# Antibody Fv variants against a RidA family protein

The target is a RidA family protein from Oscillospiraceae, possibly a single domain of it: MKELVVSKNVFVTDDFSQAMKVGDLLYLSGITARNEKGEILEKDFEAQTVRIFKNIESILKEAGAVLDDVIKFTVYLKDINNLGKFRELRNQFFSAPRPPSTAVEVTGLVPGAIVEVEVIVDCGKR

The starting binder is an antibody Fv: VH: QVQLVQSGAEVKKPGASVKVSCKAFGYTFTSVSMHWVRQAPGQGLEWVGWIIPEFDFPRYAQKFQGRVTMTRDTSISTAYMELSRLRSDDTAVYYCARPNLNSYAGFDSWGQGTMVTVSS VL: DIQMTQSPSSVSASVGDRVTIACQASQYIDNSLNWYQQRPGKAPQLLIYKASSLQSGVPSRFSGSGSGTDFTLTINSLQPEDFATYYCQQDLLSPYTFGGGTKLEIK

The predicted pose of the binder on its target:
């Protein structure tokens, strides 16, 4: 029923799972621009956002899913003024119609992160 | 000390292609996007596009879509812009520029510019 | 695309004068507005980012103000080195468009 999904190309830790599949739904943790060593090396918003989407894509591949299988976004921003840049980049990676999305400004994220994204994915019939 | 050093001036005929290079010094090349901006003689600044070097991920202004290709070689910290099917109105100085490393807003480092002349 | 309209296109002024340059965006850009100075034959140099933040090394006689769609660059007590062309730029949405420029000339 519940199964873990792990990508070796994304930061792995004992503190939380990258993703858990329950039935046809895949729940991801909040994803930052961490590389596989857990470091955030990119400085600008766009670079972090693209790495986040690449990290998400790597996890989804391990579940046999693709980015267009995402059914919900939750976006955490250090600066809400970056929401336009986020949407622009998301539209390059995700086809219309785009899934429901929530975006909020937060006072803090893990050190070095200026954006974090969590998604829910429908791994059902493609 | 941050520095962006571009390749030298080019003279081309209509229909040809040009490839301009931009070598980065004094910062981690893969940590920020690289942008390309052009300026025709006596005219204003025009944004051409960008690349995120870590992922070889480019984005172009619609006007240039289909004619411009932005690439990079991270082993030598160098970005490239190639413009094909050149026209006389592509005559311009082409600059590379990158965002401020602290604020991530505004281009605080620019290359010296590369003059590309397209004449028939 | 977001269009950026600068005014005036040129201005003549004397050393010591106060000059203001306006920039208007075709849609709301909050504070995603940068100002650059360009001297003849040189690459642009960043003066102001996020509408009002002074870039490191830029003299305090330069200031930026505004938000939303209407922005102003102010130069207090002009110096000989300030005679150049000034551009605004929005960086909210690509293409990250520039204004048409304002040429500041010695009177």
């Amino acid at each position: 029923m519940k199964e873990l999904v792990v990508s070796k190309n994304v930061f792995v830790t004992d503190d939380f799972s990258q993703a858990m599949k329950v039935g046809d739904l895949l729940y991801l943790s909040g994803i930052t621009a961490r590389n596989e060593k857990g470091e955030i090396l990119e400085k600008d918003f766009e670079a972090q956002t693209v790495r986040i989407f690449k990290n998400i894509e790597s996890i989804l591949k391990e579940a046999g899913a693709v980015l267009d299988d995402v059914i919900k976004f939750t976006v955490y921003l250090k600066d809400i003024n970056n929401l336009g840049k986020f949407r622009e980049l998301r539209n390059q990676f995700f086809s219309a119609p785009r899934p429901p999305s929530t975006a909020v400004e937060v006072t803090g994220l893990v050190p070095g992160a200026i954006v974090e994204v969590e998604v829910i994915v429908d791994c059902g019939k493609r | 000390q941050v520095q962006l050093v571009q390749s030298g001036a080019e003279v081309k005929k209509p229909g040809a292609s040009v490839k301009v290079s931009c070598k980065a010094f004094g910062y981690t090349f893969t940590s920020v996007s690289m942008h390309w901006v052009r300026q025709a003689p006596g005219q204003g600044l025009e944004w051409v596009g960008w690349i995120i070097p870590e992922f070889d991920f480019p984005r172009y202004a619609q006007k240039f879509q289909g004619r411009v290709t932005m690439t990079r070689d991270t082993s030598i910290s160098t970005a490239y812009m190639e413009l094909s099917r050149l026209r006389s109105d592509d005559t311009a100085v082409y600059y590379c520029a990158r965002p401020n490393l602290n604020s991530y807003a505004g281009f605080d480092s620019w290359g010296q510019g590369t003059m590309v002349t397209v004449s028939s | 695309d977001i269009q950026m309209t600068q005014s005036p296109s040129s201005v003549s002024a004397s050393v010591g004068d106060r000059v203001t340059i306006a920039c208007q965006a075709s849609q709301y850009i909050d504070n995603s507005l940068n100002w650059y100075q360009q001297r003849p034959g040189k690459a642009p140099q960043l003066l102001i980012y996020k509408a009002s933040s002074l870039q490191s090394g830029v003299p305090s006689r330069f200031s930026g103000s505004g938000s939303g769609t209407d922005f102003t660059l102010t130069i207090n007590s002009l110096q000989p080195e300030d005679f150049a062309t000034y551009y605004c730029q929005q960086d909210l949405l690509s293409p990250y468009t520039f204004g048409g420029g304002t040429k500041l000339e010695i009177k």

Binder residues are marked HC for the heavy chain or LC for the light chain, and unmarked residues belong to the target. Numbering is sequential along each chain. All structures and binding outcomes here come from computation, not from experiment.

The site is mostly helical and rich in charge. A target loop carrying Lys43 and Asp44 meets CDR-H1 and CDR-H3. Beside it, CDR-H2 lays HC Trp50, HC Ile52, HC Phe55 and HC Phe57 over a nonpolar patch formed by Ala47, Val50, Leu89 and Phe93, with salt bridges to Arg51 and Glu88 at the edges. CDR-L3 faces Gly84 and the charged cluster of Glu46, Lys85 and Glu88, while CDR-L1 reaches Asn81.

Each trial modifies the best design so far, called the template, and is compared with it.

## 1. LC Leu93→His

In the starting design, LC Leu93 of CDR-L3 rests against Gly84. With histidine there, the prediction is for much weaker binding, and the template stays.

The variant cannot be placed on the target reliably, so its contacts are unknown. A glycine leaves the helix backbone exposed, and leucine may cover that shallow spot better than a rigid, polar ring does.

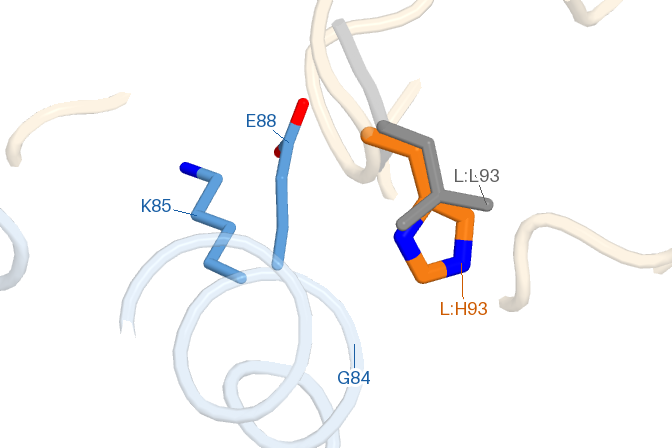
LC Leu93→His superposed on the template's pose near Gly84, Lys85 and Glu88, with the old side chain gray, the new one orange and target residues blue. Throughout, dashed lines are the polar contacts of just the one model drawn; the text follows the consensus of the predictions, so the two can differ.

## 2. LC Asp30→Ser

LC Asp30, in CDR-L1, lies against Asn81 and hydrogen-bonds to it. Following its replacement by serine, the complex is predicted to be more stable, and this variant becomes the template.

Serine keeps the hydrogen bond with less packing. Elsewhere, LC Leu93 gains contact with Glu88, and HC Tyr104 loses its bond to the Lys43 backbone. A neutral amide needs no charged partner, so the hydroxyl plausibly does the same job at a lower cost in shedding water.

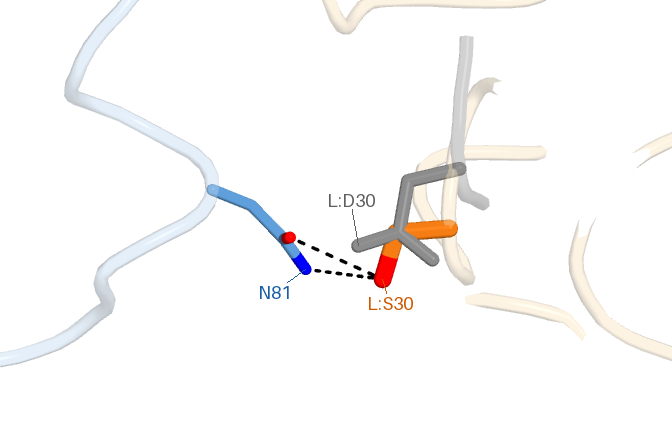
LC Asp30→Ser beside Asn81.

## 3. HC Val32→Lys/LC Leu93→Pro

HC Val32 in CDR-H1 touches Asp44, and LC Leu93 now spans Gly84 and Glu88. By the prediction, this pair of replacements likely disfavors complex formation, and strongly. Neither is kept.

No dependable pose emerges, and the two effects cannot be separated. Lysine could pair with Asp44 but would also sit near Lys43, while proline removes a backbone NH and may reshape CDR-L3.

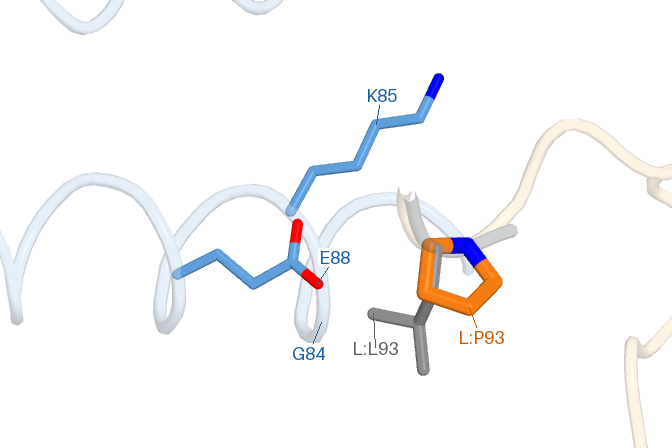
LC Leu93→Pro superposed on the template's pose, with Gly84, Lys85 and Glu88.

## 4. LC Tyr96→Phe

LC Tyr96 in CDR-L3 hydrogen-bonds to Glu46 and leans on Lys85. Binding-wise, the phenylalanine variant is predicted to be impaired, so tyrosine stays.

The ring still meets Lys85, but the bond to Glu46 is gone. Since the two residues differ only by a hydroxyl, that hydrogen bond very likely contributes to the interface.

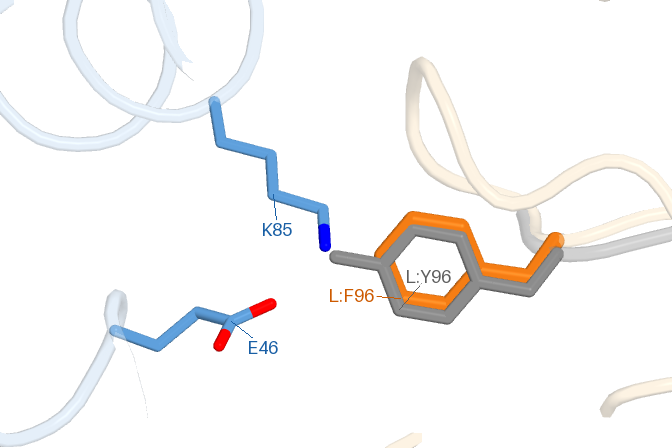
LC Tyr96→Phe with Glu46 and Lys85.

## 5. LC Ser94→Tyr

In the same loop, LC Ser94 makes a hydrogen bond to Glu88. After the replacement, modelled binding to the target is tentatively improved, and LC Tyr94 enters the template.

The tyrosine gives up that bond for one to Glu46 and lies along Glu46, Lys85 and Glu88. HC Arg59 gains packing and a salt bridge with Glu88, and LC Tyr96 gains a bond to Lys85, although HC Phe57 leaves Leu89 and LC Leu93 leaves Glu88. Glutamate and lysine have nonpolar stems beneath their charges, which probably explains why a ring with a polar tip suits this cluster.

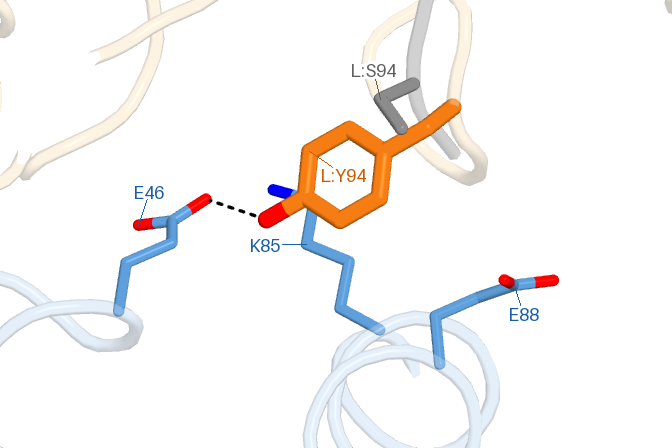
LC Ser94→Tyr among Glu46, Lys85 and Glu88.

## 6. HC Pro99→Lys

HC Pro99, in CDR-H3, only grazes Asp44. In terms of predicted binding, lysine here is a step backward from the template, and proline is retained.

Despite the acidic residues nearby, the new amine ends up close to Lys85. Repulsion is a reasonable explanation, and losing proline's restraint on the loop may add to it.

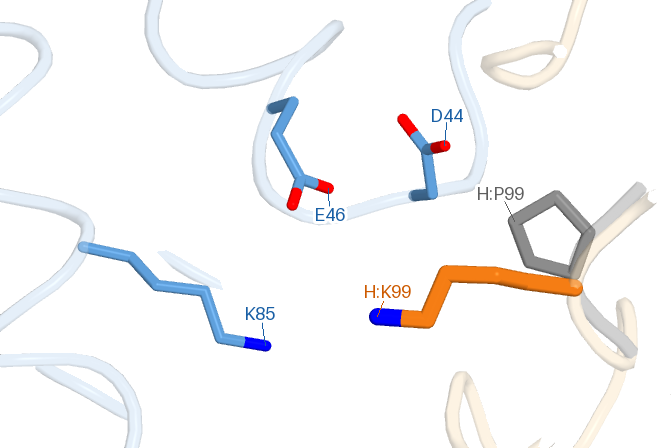
HC Pro99→Lys with Asp44, Glu46 and Lys85.

## 7. HC Pro99→Gly/LC Tyr94→Asp

HC Pro99 has just its marginal contact with Asp44, whereas LC Tyr94 engages Glu46, Lys85 and Glu88. The computed call for the pair is greatly weakened binding, and the template stands.

Glycine likewise hardly reaches Asp44, and the aspartate puts a negative charge next to Glu88. HC Arg59 no longer packs against Glu88, nor HC Tyr104 against Lys43 and Asp44, though LC Lys50 gains a salt bridge to Asp79. Repulsion, the missing ring and a looser CDR-H3 could all contribute.

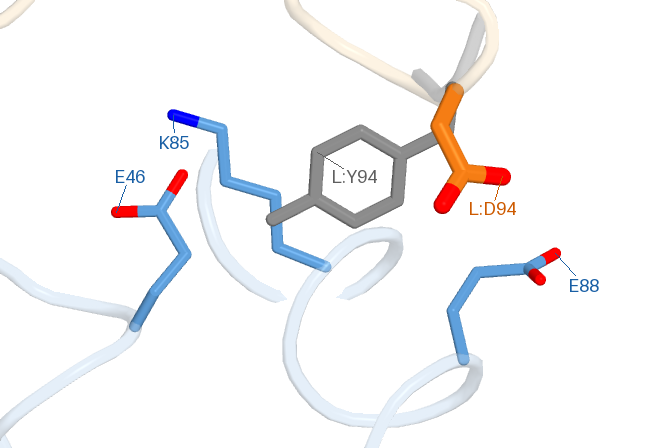
LC Tyr94→Asp with Glu46, Lys85 and Glu88.

## 8. HC Ser31→Phe

HC Ser31 in CDR-H1 holds Lys43 through a hydrogen bond between the two backbones. Following the change to phenylalanine, the modelled complex is about equally stable, so the template keeps serine.

The backbone bond survives, and the ring settles on Leu41 and Glu42. HC Val32 shifts from Asp44 to Lys43, HC Pro99 closes on Asp44, and HC Leu101 reaches Lys43. Meanwhile, HC Phe55 loses Glu42 and HC Arg59 loses its bond to Gln92. The gains and losses seem to cancel.

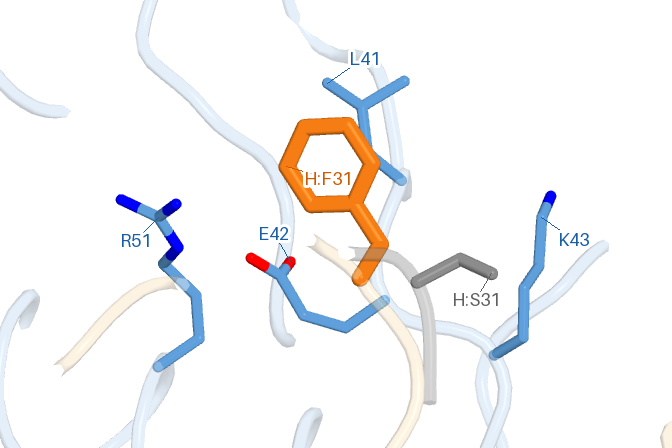
HC Ser31→Phe with Leu41, Glu42, Lys43 and Arg51.

## 9. LC Tyr94→Glu

LC Tyr94, bonded to Glu46 and lying across the charged cluster, is now replaced on its own. Glutamate is expected to disfavor complex formation heavily and is not carried forward.

It finds no stable partner on the target. HC Arg59 loses its packing against Glu88 and LC Tyr96 its bond to Lys85, while HC Phe57 regains Leu89. Glu46 and Glu88 probably repel an acid more than Lys85 attracts it, which also fits the aspartate variant in trial 7.

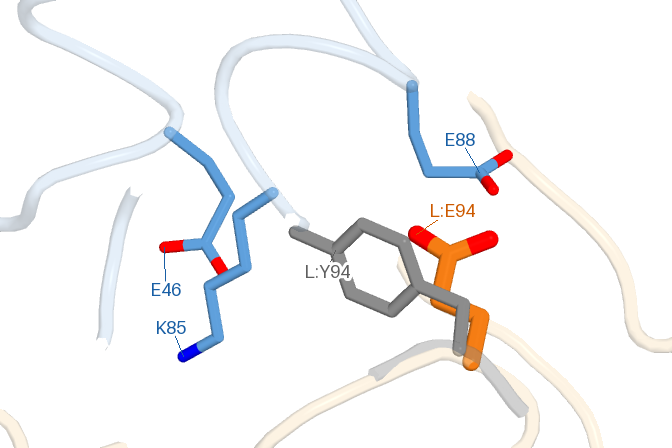
LC Tyr94→Glu with Glu46, Lys85 and Glu88.

## 10. HC Phe55→Trp/LC Tyr94→Ser

HC Phe55 in CDR-H2 covers Glu42, Val50, Arg51 and Lys54, while LC Tyr94 covers Glu46, Lys85 and Glu88. Binding-wise, the double variant is computed to be impaired, and it is set aside.

Tryptophan keeps the phenylalanine's partners except Glu42. Serine bonds to Glu88 again and LC Leu93 returns to that residue, but LC Tyr96 loses its bond to Lys85. Undoing trial 5 may be enough to explain the decline, so the effect of tryptophan itself remains open.

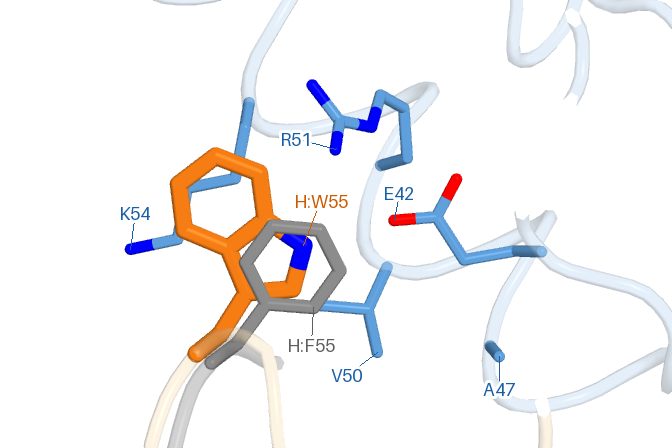
HC Phe55→Trp with Glu42, Ala47, Val50, Arg51 and Lys54.

## 11. HC Ser33→Asn/LC Leu92→Asn

HC Ser33 in CDR-H1 bonds to Asp44 through both backbone and hydroxyl, and LC Leu92 in CDR-L3 sits against Asn81. After both replacements, predicted binding appears sharply reduced, and the template is unchanged.

HC Asn33 touches Asp44 but retains only the backbone bond, and LC Asn92 merely brushes Asn81 and Lys85. HC Trp50 loses Leu89, and HC Arg59 loses its Glu88 packing and Gln92 bond. Serine's short reach may suit Asp44 particularly well, but the lost leucine could matter as much.

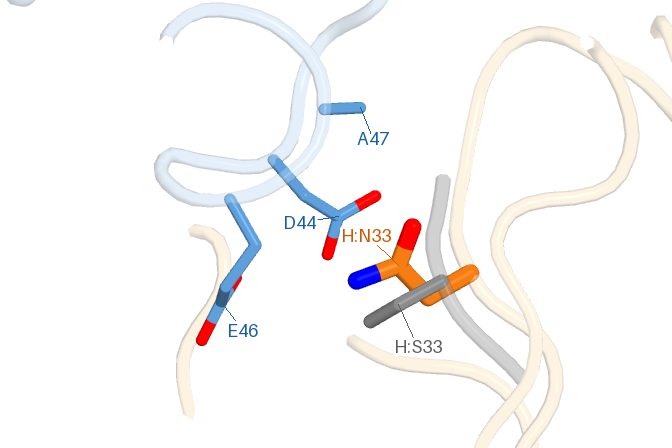
HC Ser33→Asn with Asp44, Glu46 and Ala47.

## 12. HC Phe57→Gly/LC Tyr94→Ile

HC Phe57 in CDR-H2 lies on Val50, Gln92 and Phe93, and LC Tyr94 spans the charged cluster. In terms of modelled binding, this pair is a long step backward from the template and is dropped.

The pose is too uncertain to read. Glycine presumably uncovers part of the nonpolar patch, and isoleucine has no hydroxyl to offer Glu46, but the loss cannot be divided between them.

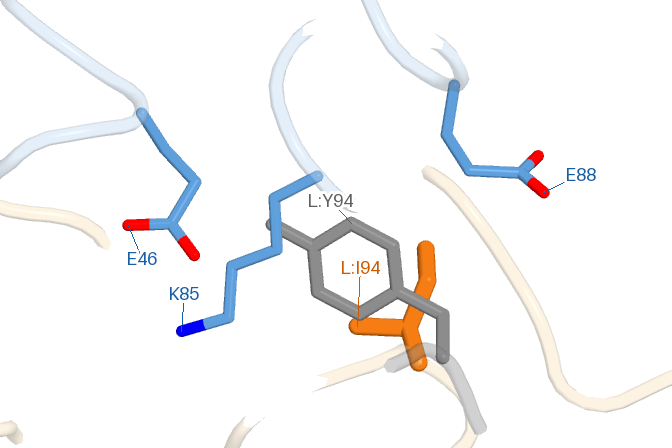
LC Tyr94→Ile superposed on the template's pose, with Glu46, Lys85 and Glu88.

## 13. HC Ser31→Asn/HC Phe57→Ile

HC Ser31 has its backbone bond to Lys43, and HC Phe57 contacts Val50, Gln92 and Phe93. The prediction calls binding improved, and both replacements join the template.

Asparagine preserves the Lys43 bond, rests on Leu41 and bonds to that residue's backbone. Isoleucine keeps only Phe93, but the backbone of neighboring HC Pro58 now bonds to Gln92. HC Leu101 meets Lys43 and HC Tyr104 meets Ile114. Glu42 loses contact with HC Phe55 and is no longer close to the like charge of HC Glu54. The added hydrogen bonds and eased repulsion may explain the gain, though neither replacement is tested alone.

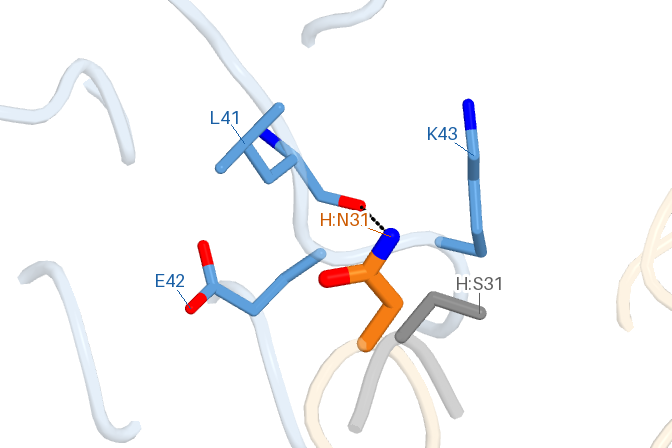
HC Ser31→Asn with Leu41, Glu42 and Lys43.

## 14. HC Pro58→Asn/HC Pro99→Arg

HC Pro58 in CDR-H2 bonds to Gln92 through its backbone, and HC Pro99 is just within reach of Asp44. The computation indicates that replacing both likely disfavors complex formation by a wide margin, so the prolines stay.

Asparagine maintains the Gln92 bond. Arginine forms a salt bridge with Glu46 but, like lysine in trial 6, sits near Lys85. That repulsion, or greater flexibility in two loops, may outweigh the new pairing.

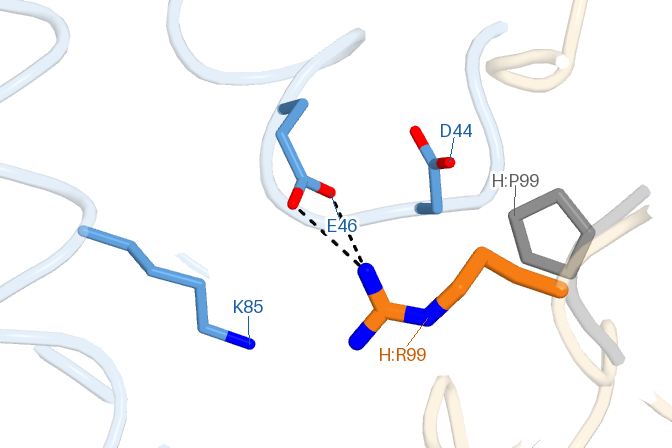
HC Pro99→Arg with Asp44, Glu46 and Lys85.

## What the target wants from a binder

The highest-ranked design is that of trial 13, carrying HC Ser31→Asn/HC Phe57→Ile/LC Asp30→Ser/LC Ser94→Tyr. Its interface is modelled confidently, and it is predicted to bind far better than the start.

Its sequence is: VH: QVQLVQSGAEVKKPGASVKVSCKAFGYTFTNVSMHWVRQAPGQGLEWVGWIIPEFDIPRYAQKFQGRVTMTRDTSISTAYMELSRLRSDDTAVYYCARPNLNSYAGFDSWGQGTMVTVSS VL: DIQMTQSPSSVSASVGDRVTIACQASQYISNSLNWYQQRPGKAPQLLIYKASSLQSGVPSRFSGSGSGTDFTLTINSLQPEDFATYYCQQDLLYPYTFGGGTKLEIK

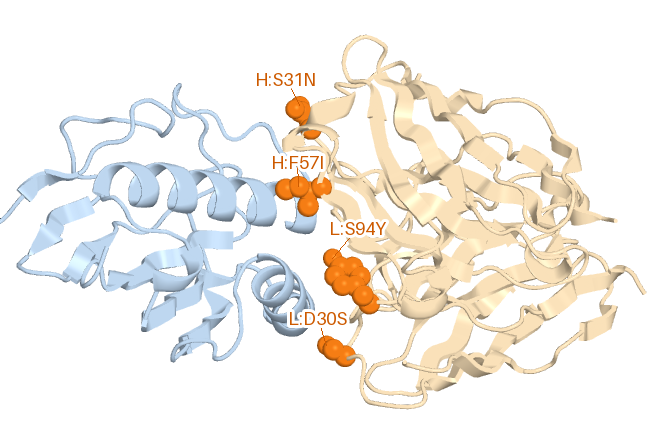
The whole final complex, with the target pale blue, the binder pale orange and the side chains that differ from the start as orange spheres.

The predictions most clearly favor tyrosines at LC 94 and LC 96, with rings against Lys85 and hydroxyls toward Glu46. They also prefer small, neutral serine to aspartate at LC 30, opposite Asn81, and leucine to histidine at LC 93, over Gly84. Single replacements support each of these preferences.

On the heavy chain, the evidence comes mostly from paired replacements and modelled contacts. The favored arrangement holds the loop from Leu41 to Asp44 with compact hydrogen-bonding residues, HC Asn31 and HC Ser33; aromatic bulk at HC 31 brings no net gain. HC Trp50, HC Ile52, HC Phe55 and HC Ile57 give the nonpolar patch a hydrophobic cover, which need not be aromatic at HC 57. At its rim, HC Glu54 pairs with Arg51 and HC Arg59 with Glu88.

The predictions argue against an acid at LC 94 and against a positive charge in place of HC Pro99. Glu46, Lys85 and Glu88 lie so close together that a charge attracted to one can be repelled by another, and the favored side chains there are uncharged ones that both pack and hydrogen-bond.